# Substitutions in an antibody Fv against a DUF3572 domain-containing protein

The target is a DUF3572 domain-containing protein from Alphaproteobacteria.

Target sequence: MGAFFIARTDKQPNYSAMQQEEAEILALKALTYLAGVDEMMDRFAALSGMGPNDILERAQDPDMLAGVLDFFLFDEALLTEFCEAHEVNPEHPAQARMALPGGDLPHWT

Starting Fv, numbered sequentially along each chain: VH: QVQLQQSGPRLVRPSQTLSLTCAISGDSISNGFNIWSWIRQSPSRGLEWLGRTYYDSRWINEYAVSVKSRITVNPDTSRNQFTLQLNSVTPEDTALYYCARSSLRLLLALFDYWGQGTLVTVSS VL: QSALTQPASVSGSPGQSITISCTGTSSDIGSLLVVTWYQQHPDKAPKVLLYYLNIRASGVSSRFSGSKSGNTASLTISGLQAEDQADYHCSSLDINLIYVFGGGTKLTVL

All structures and effects described here come from computational prediction, and none has been measured.

## Step 1: VH F33E

VH F33E is predicted to impair binding relative to the starting Fv, which serves as the template until a variant improves on it. An aromatic ring in CDR-H1 becomes a carboxylate, but neither complex is modelled reliably enough to assign contacts.

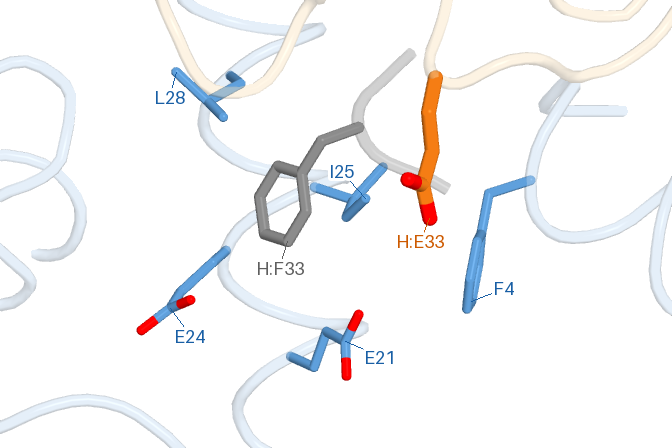
VH F33E, with the old side chain in gray, the new one in orange, and target Phe4, Glu21, Glu24, Ile25 and Leu28 in blue. The close-ups each come from a single predicted structure, whose polar contacts are dashed; a bond that most other predictions lack is treated as absent in the text.

## Step 2: VH L107A

Predicted affinity decreases with VH L107A, and the template keeps Leu107. Alanine shortens this CDR-H3 side chain to a methyl group. Lost hydrophobic surface is a possible cause, although both binding modes are uncertain.

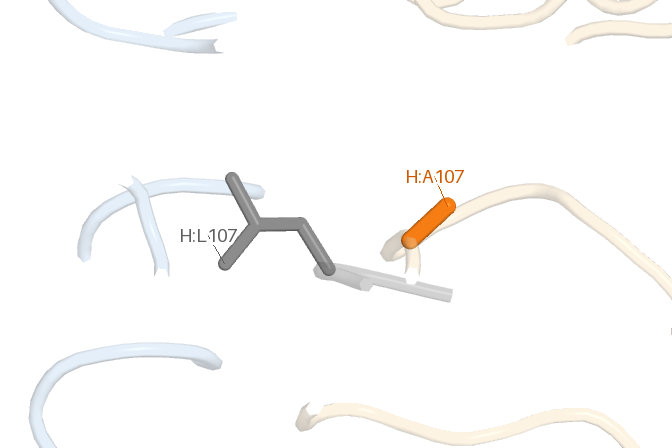
VH L107A, with the template overlaid on the variant's pose and no target residue close enough to draw.

## Step 3: VH L104K

The VH L104K variant is expected to be a weaker binder and is set aside. Lysine brings a charge into CDR-H3 that would be costly to bury, though no dependable structure shows whether this happens.

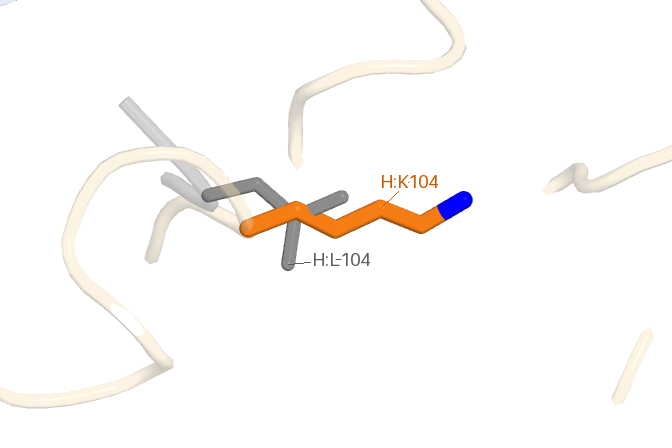
VH L104K, with the template superposed on the new pose and no target residue in range.

## Step 4: VL L32M

Predicted binding is essentially unchanged by VL L32M, so the template stands. Methionine keeps this CDR-L1 position hydrophobic while adding flexibility, and the placement of the Fv remains unresolved.

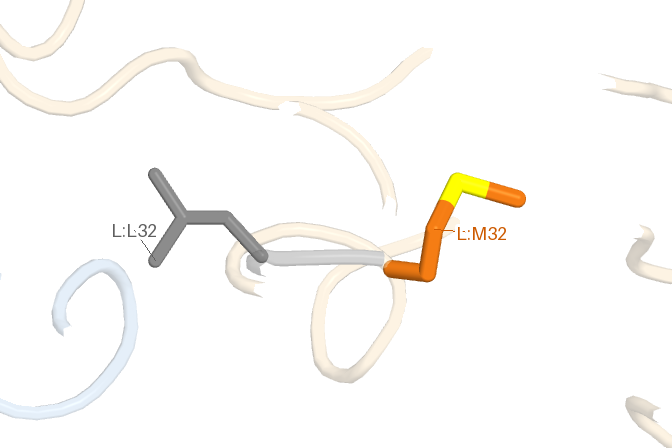
VL L32M, with the template aligned to the new pose and no target residue nearby.

## Step 5: VL S31F

VL S31F reduces predicted binding and is dropped. A small polar side chain in CDR-L1 gives way to a bulky, nonpolar ring. The models are too uncertain to explain the decline through contacts.

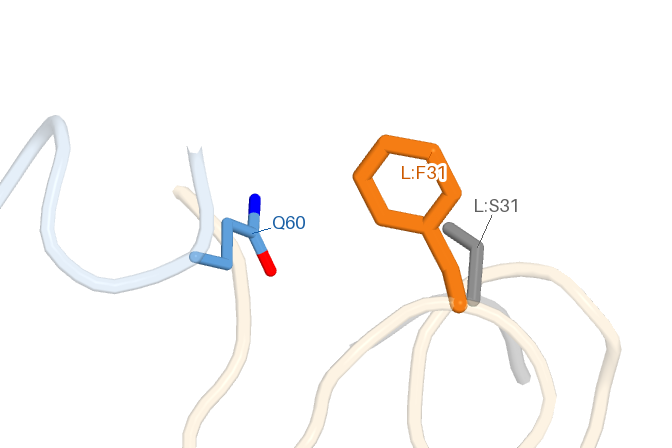
VL S31F and target Gln60, with the template overlaid on the new pose.

## Step 6: VL L32I

With VL L32I, predicted affinity stays about the same, and Leu32 is retained. Contacts again cannot be assigned, but the similar results for leucine, methionine and isoleucine suggest that exact hydrophobic shape matters little here.

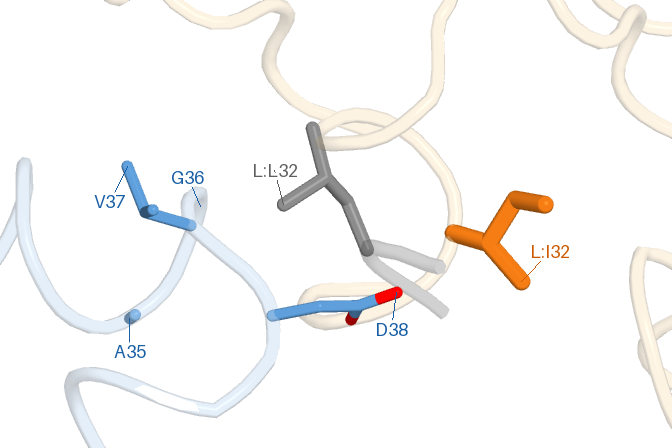
VL L32I with target Ala35, Gly36, Val37 and Asp38.

## Step 7: VH F33R

VH F33R is expected to give a weaker binder and is not adopted. Charges of both signs now fare worse than phenylalanine. Without a trustworthy pose, this only hints that losing the ring matters more than the charge introduced.

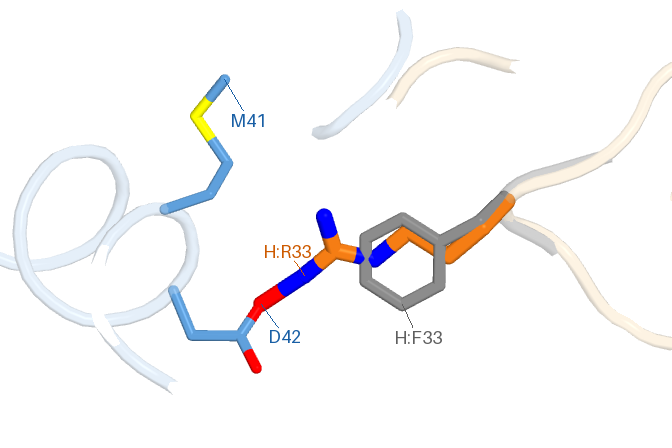
VH F33R with target Met41 and Asp42, the template being superposed on the new pose.

## Step 8: VH F33N

Predicted affinity decreases with VH F33N, leaving Phe33 in place. Asparagine is polar but neutral, so charge alone cannot account for all three results. A preference for a hydrophobic or aromatic residue would, although the binding mode is still undefined.

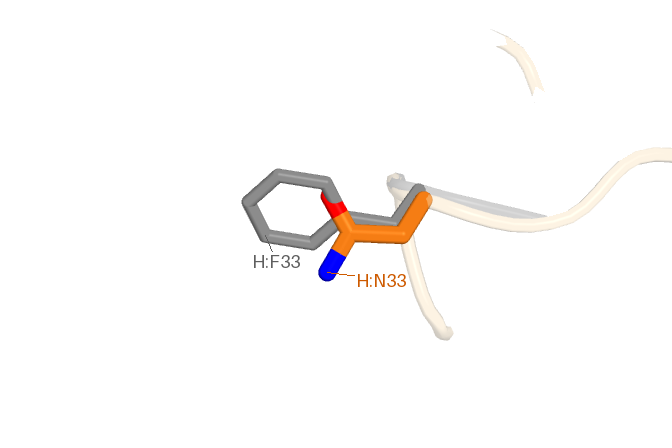
VH F33N, with the template aligned to the new pose and no target residue within drawing distance.

## Step 9: VH L107W

VH L107W is predicted to impair binding and is discarded. Both the smaller alanine and the larger tryptophan fall short of leucine, suggesting a preference for intermediate size that these uncertain models cannot confirm.

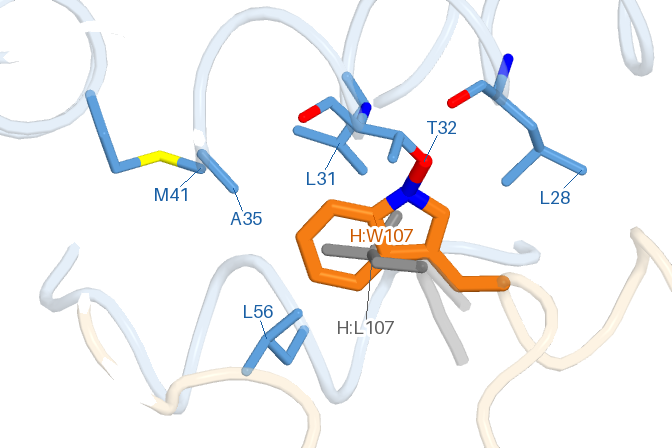
VH L107W with target Leu28, Leu31, Thr32, Ala35, Met41 and Leu56.

## Step 10: VL I55M

VL I55M leaves predicted binding about level and is not carried forward. The exchange removes a branch but preserves hydrophobic character in CDR-L2. Neither version has a well-defined position on the target.

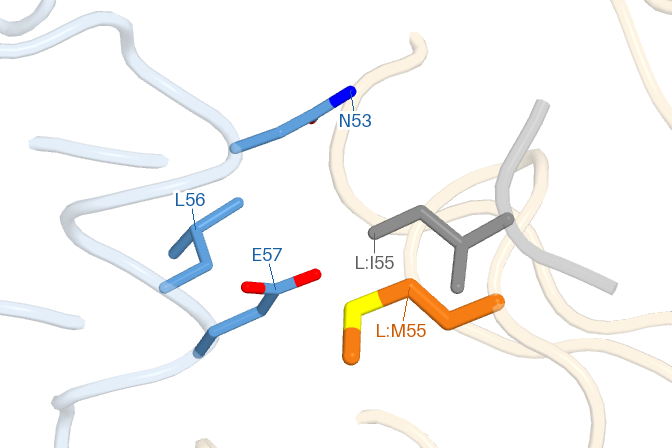
VL I55M with target Asn53, Leu56 and Glu57.

## Step 11: VH S102W

Predicted binding is reduced by VH S102W, so Ser102 stays. A large indole near the start of CDR-H3 might crowd the loop or the target, but there are no reliable contacts to check this against.

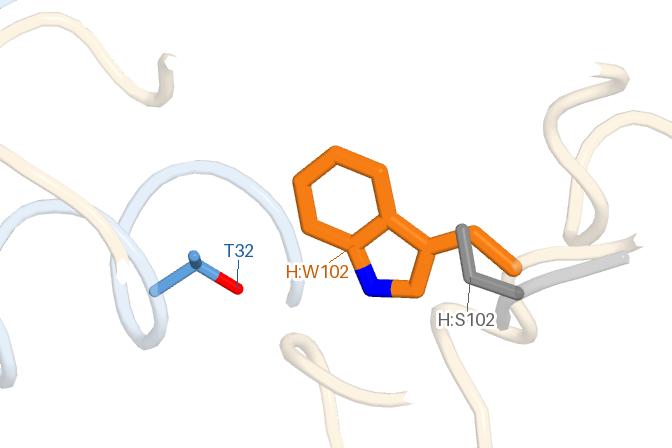
VH S102W with target Thr32.

## Step 12: VH R105G

The VH R105G variant is expected to be a weaker binder, and the template is unchanged. Glycine removes a long, positively charged side chain and loosens the CDR-H3 backbone. With both poses in doubt, either change could be responsible.

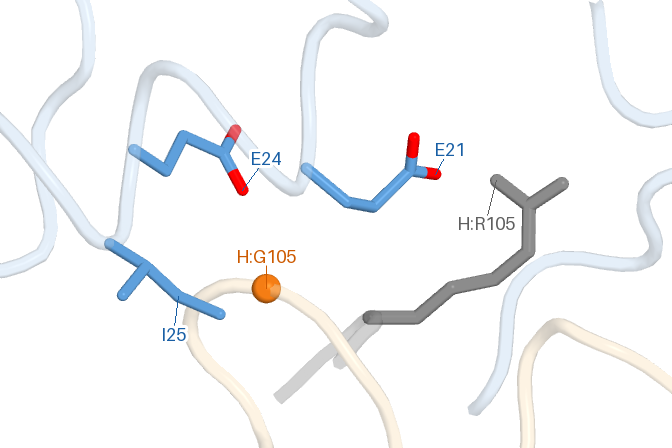
VH R105G with target Glu21, Glu24 and Ile25, the template being overlaid on the new pose.

## Step 13: VL S31R

VL S31R is predicted to improve binding, and this variant becomes the template. Whereas the Ser31 design cannot be placed reliably, the Fv now has a defined pose in which VL Arg31 grazes target Asp38. Attraction between opposite charges could explain why arginine helps where phenylalanine hurts, although so marginal a contact is limited evidence.

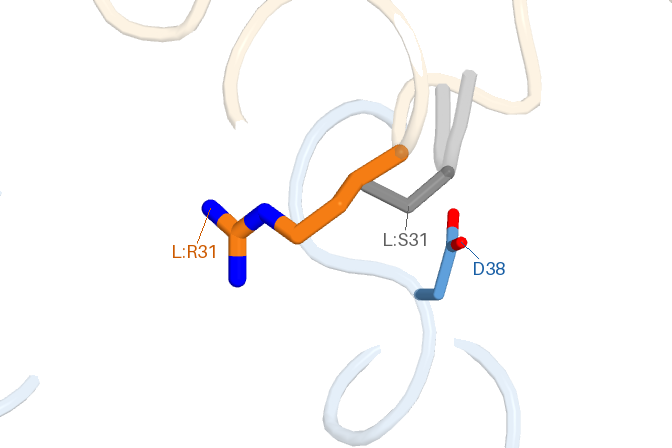
VL S31R with target Asp38.

## Step 14: VL L33V

Predicted affinity is about the same with VL L33V, which is not retained. Leu33, in CDR-L1, only brushes target Ala35 and Asp38, and the shorter valine makes no persistent contact. The leucine therefore appears to contribute little.

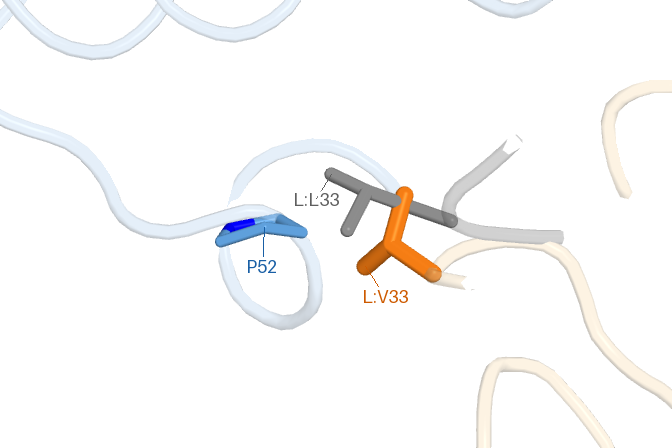
VL L33V and target Pro52, with the template superposed on the new pose.

## Step 15: VL L97F

Predicted affinity increases greatly with VL L97F, which joins VL S31R in the template. Leu97, in CDR-L3, rests against target Thr32 and His86. Phenylalanine keeps these contacts and extends to target Lys29 and Tyr33, while nearby VL Ile95 gains a backbone hydrogen bond to target His86. The broader ring probably fills the space between these helical parts of the target more completely, and may also steady its own loop.

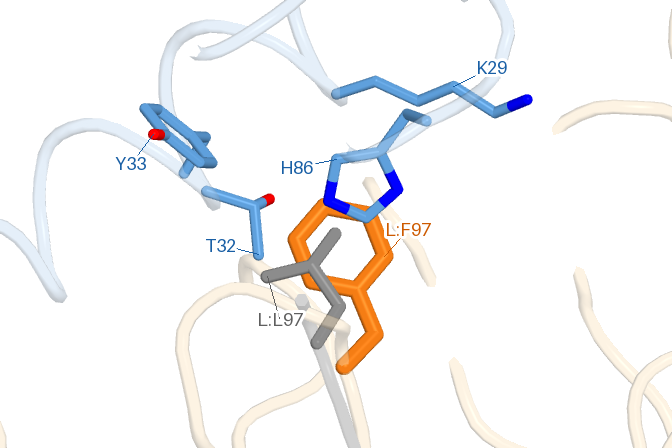
VL L97F with target Lys29, Thr32, Tyr33 and His86.

## Step 16: VH I60N

Predicted binding is effectively unchanged by VH I60N, and the template keeps Ile60. This CDR-H2 isoleucine makes glancing contact with target Lys29, whereas asparagine has no consistent partner. Elsewhere, VH Tyr54 loses its hydrogen bond and packing with target Lys29, and VH Asp56 loses its packing against target Ile25. In exchange, VL Arg31 gains a hydrogen bond to the backbone of target Gly36 and contact with target Val37, and VL Ile55 meets target Asn53. These gains and losses may roughly cancel.

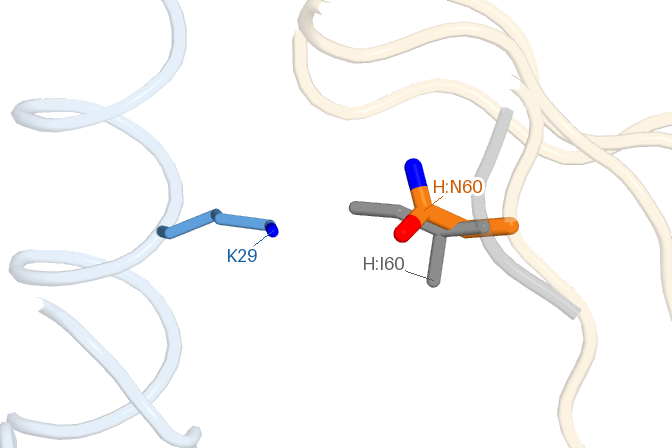
VH I60N with target Lys29.

## Step 17: VL L33K

The VL L33K variant is expected to be a stronger binder and becomes the template. In the preceding template, Leu33 has no sustained contact with the target. Lysine lies against target Gly36 and Asp38 and forms a salt bridge with the latter, which neither leucine nor valine can do. VL Ile55 also gains contact with target Asn53, but that contact appears in step 16 without net benefit, so the lysine's reach and charge are the likelier explanation.

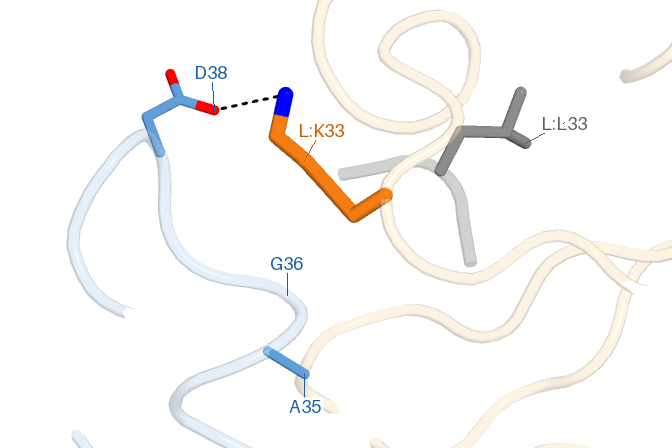
VL L33K with target Ala35, Gly36 and Asp38.

## Final design: VL S31R/L33K/L97F

The best design carries VL S31R/L33K/L97F with an unaltered VH. It is expected to be a much stronger binder than the starting Fv, and its interface is modelled with confidence.

Final sequence: VH: QVQLQQSGPRLVRPSQTLSLTCAISGDSISNGFNIWSWIRQSPSRGLEWLGRTYYDSRWINEYAVSVKSRITVNPDTSRNQFTLQLNSVTPEDTALYYCARSSLRLLLALFDYWGQGTLVTVSS VL: QSALTQPASVSGSPGQSITISCTGTSSDIGRLKVVTWYQQHPDKAPKVLLYYLNIRASGVSSRFSGSKSGNTASLTISGLQAEDQADYHCSSLDINFIYVFGGGTKLTVL

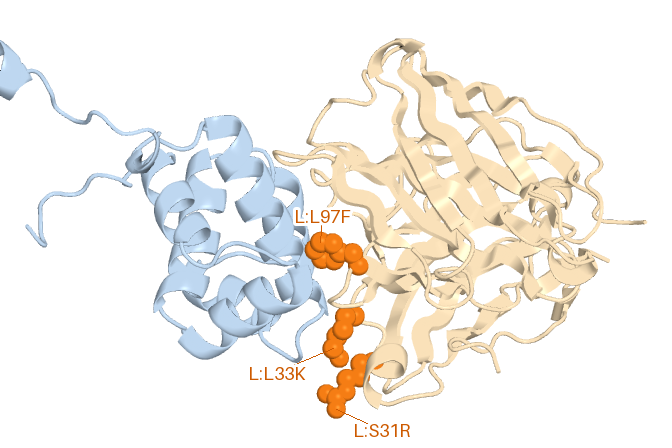
The final complex, with the target in pale blue, the Fv in pale orange and the VL S31R/L33K/L97F side chains as orange spheres.

The predictions favor hydrophobic side chains along the target helix spanning Glu21 to Gly36. An aromatic ring at VL 97, set against target Lys29, Thr32, Tyr33 and His86, gives the largest gain. In the final model, VH Phe33 covers target Glu21, Glu24, Ile25 and Leu28; VH Leu104 meets target Leu28 and Lys29; and VH Leu107 sits against target Leu31, Thr32 and Leu56. This packing offers a plausible reason for the earlier losses at those VH positions.

Around this core, the models favor complementary charges. VL Arg31 and Lys33 both form salt bridges with the target loop residue Asp38, and VH Arg105 pairs with target Glu24. VH Asp56 and Arg58 pair with target Lys29 and Glu87, respectively, although no substitution tests their contribution.

The predictions disfavor polar or charged replacements for VH Phe33, lysine at VH 104, glycine at VH 105, much smaller or larger residues at VH 107, and bulky aromatics at VH 102 or VL 31. Conservative hydrophobic exchanges at VL 32, 33 and 55, like asparagine at VH 60, offer no clear predicted benefit.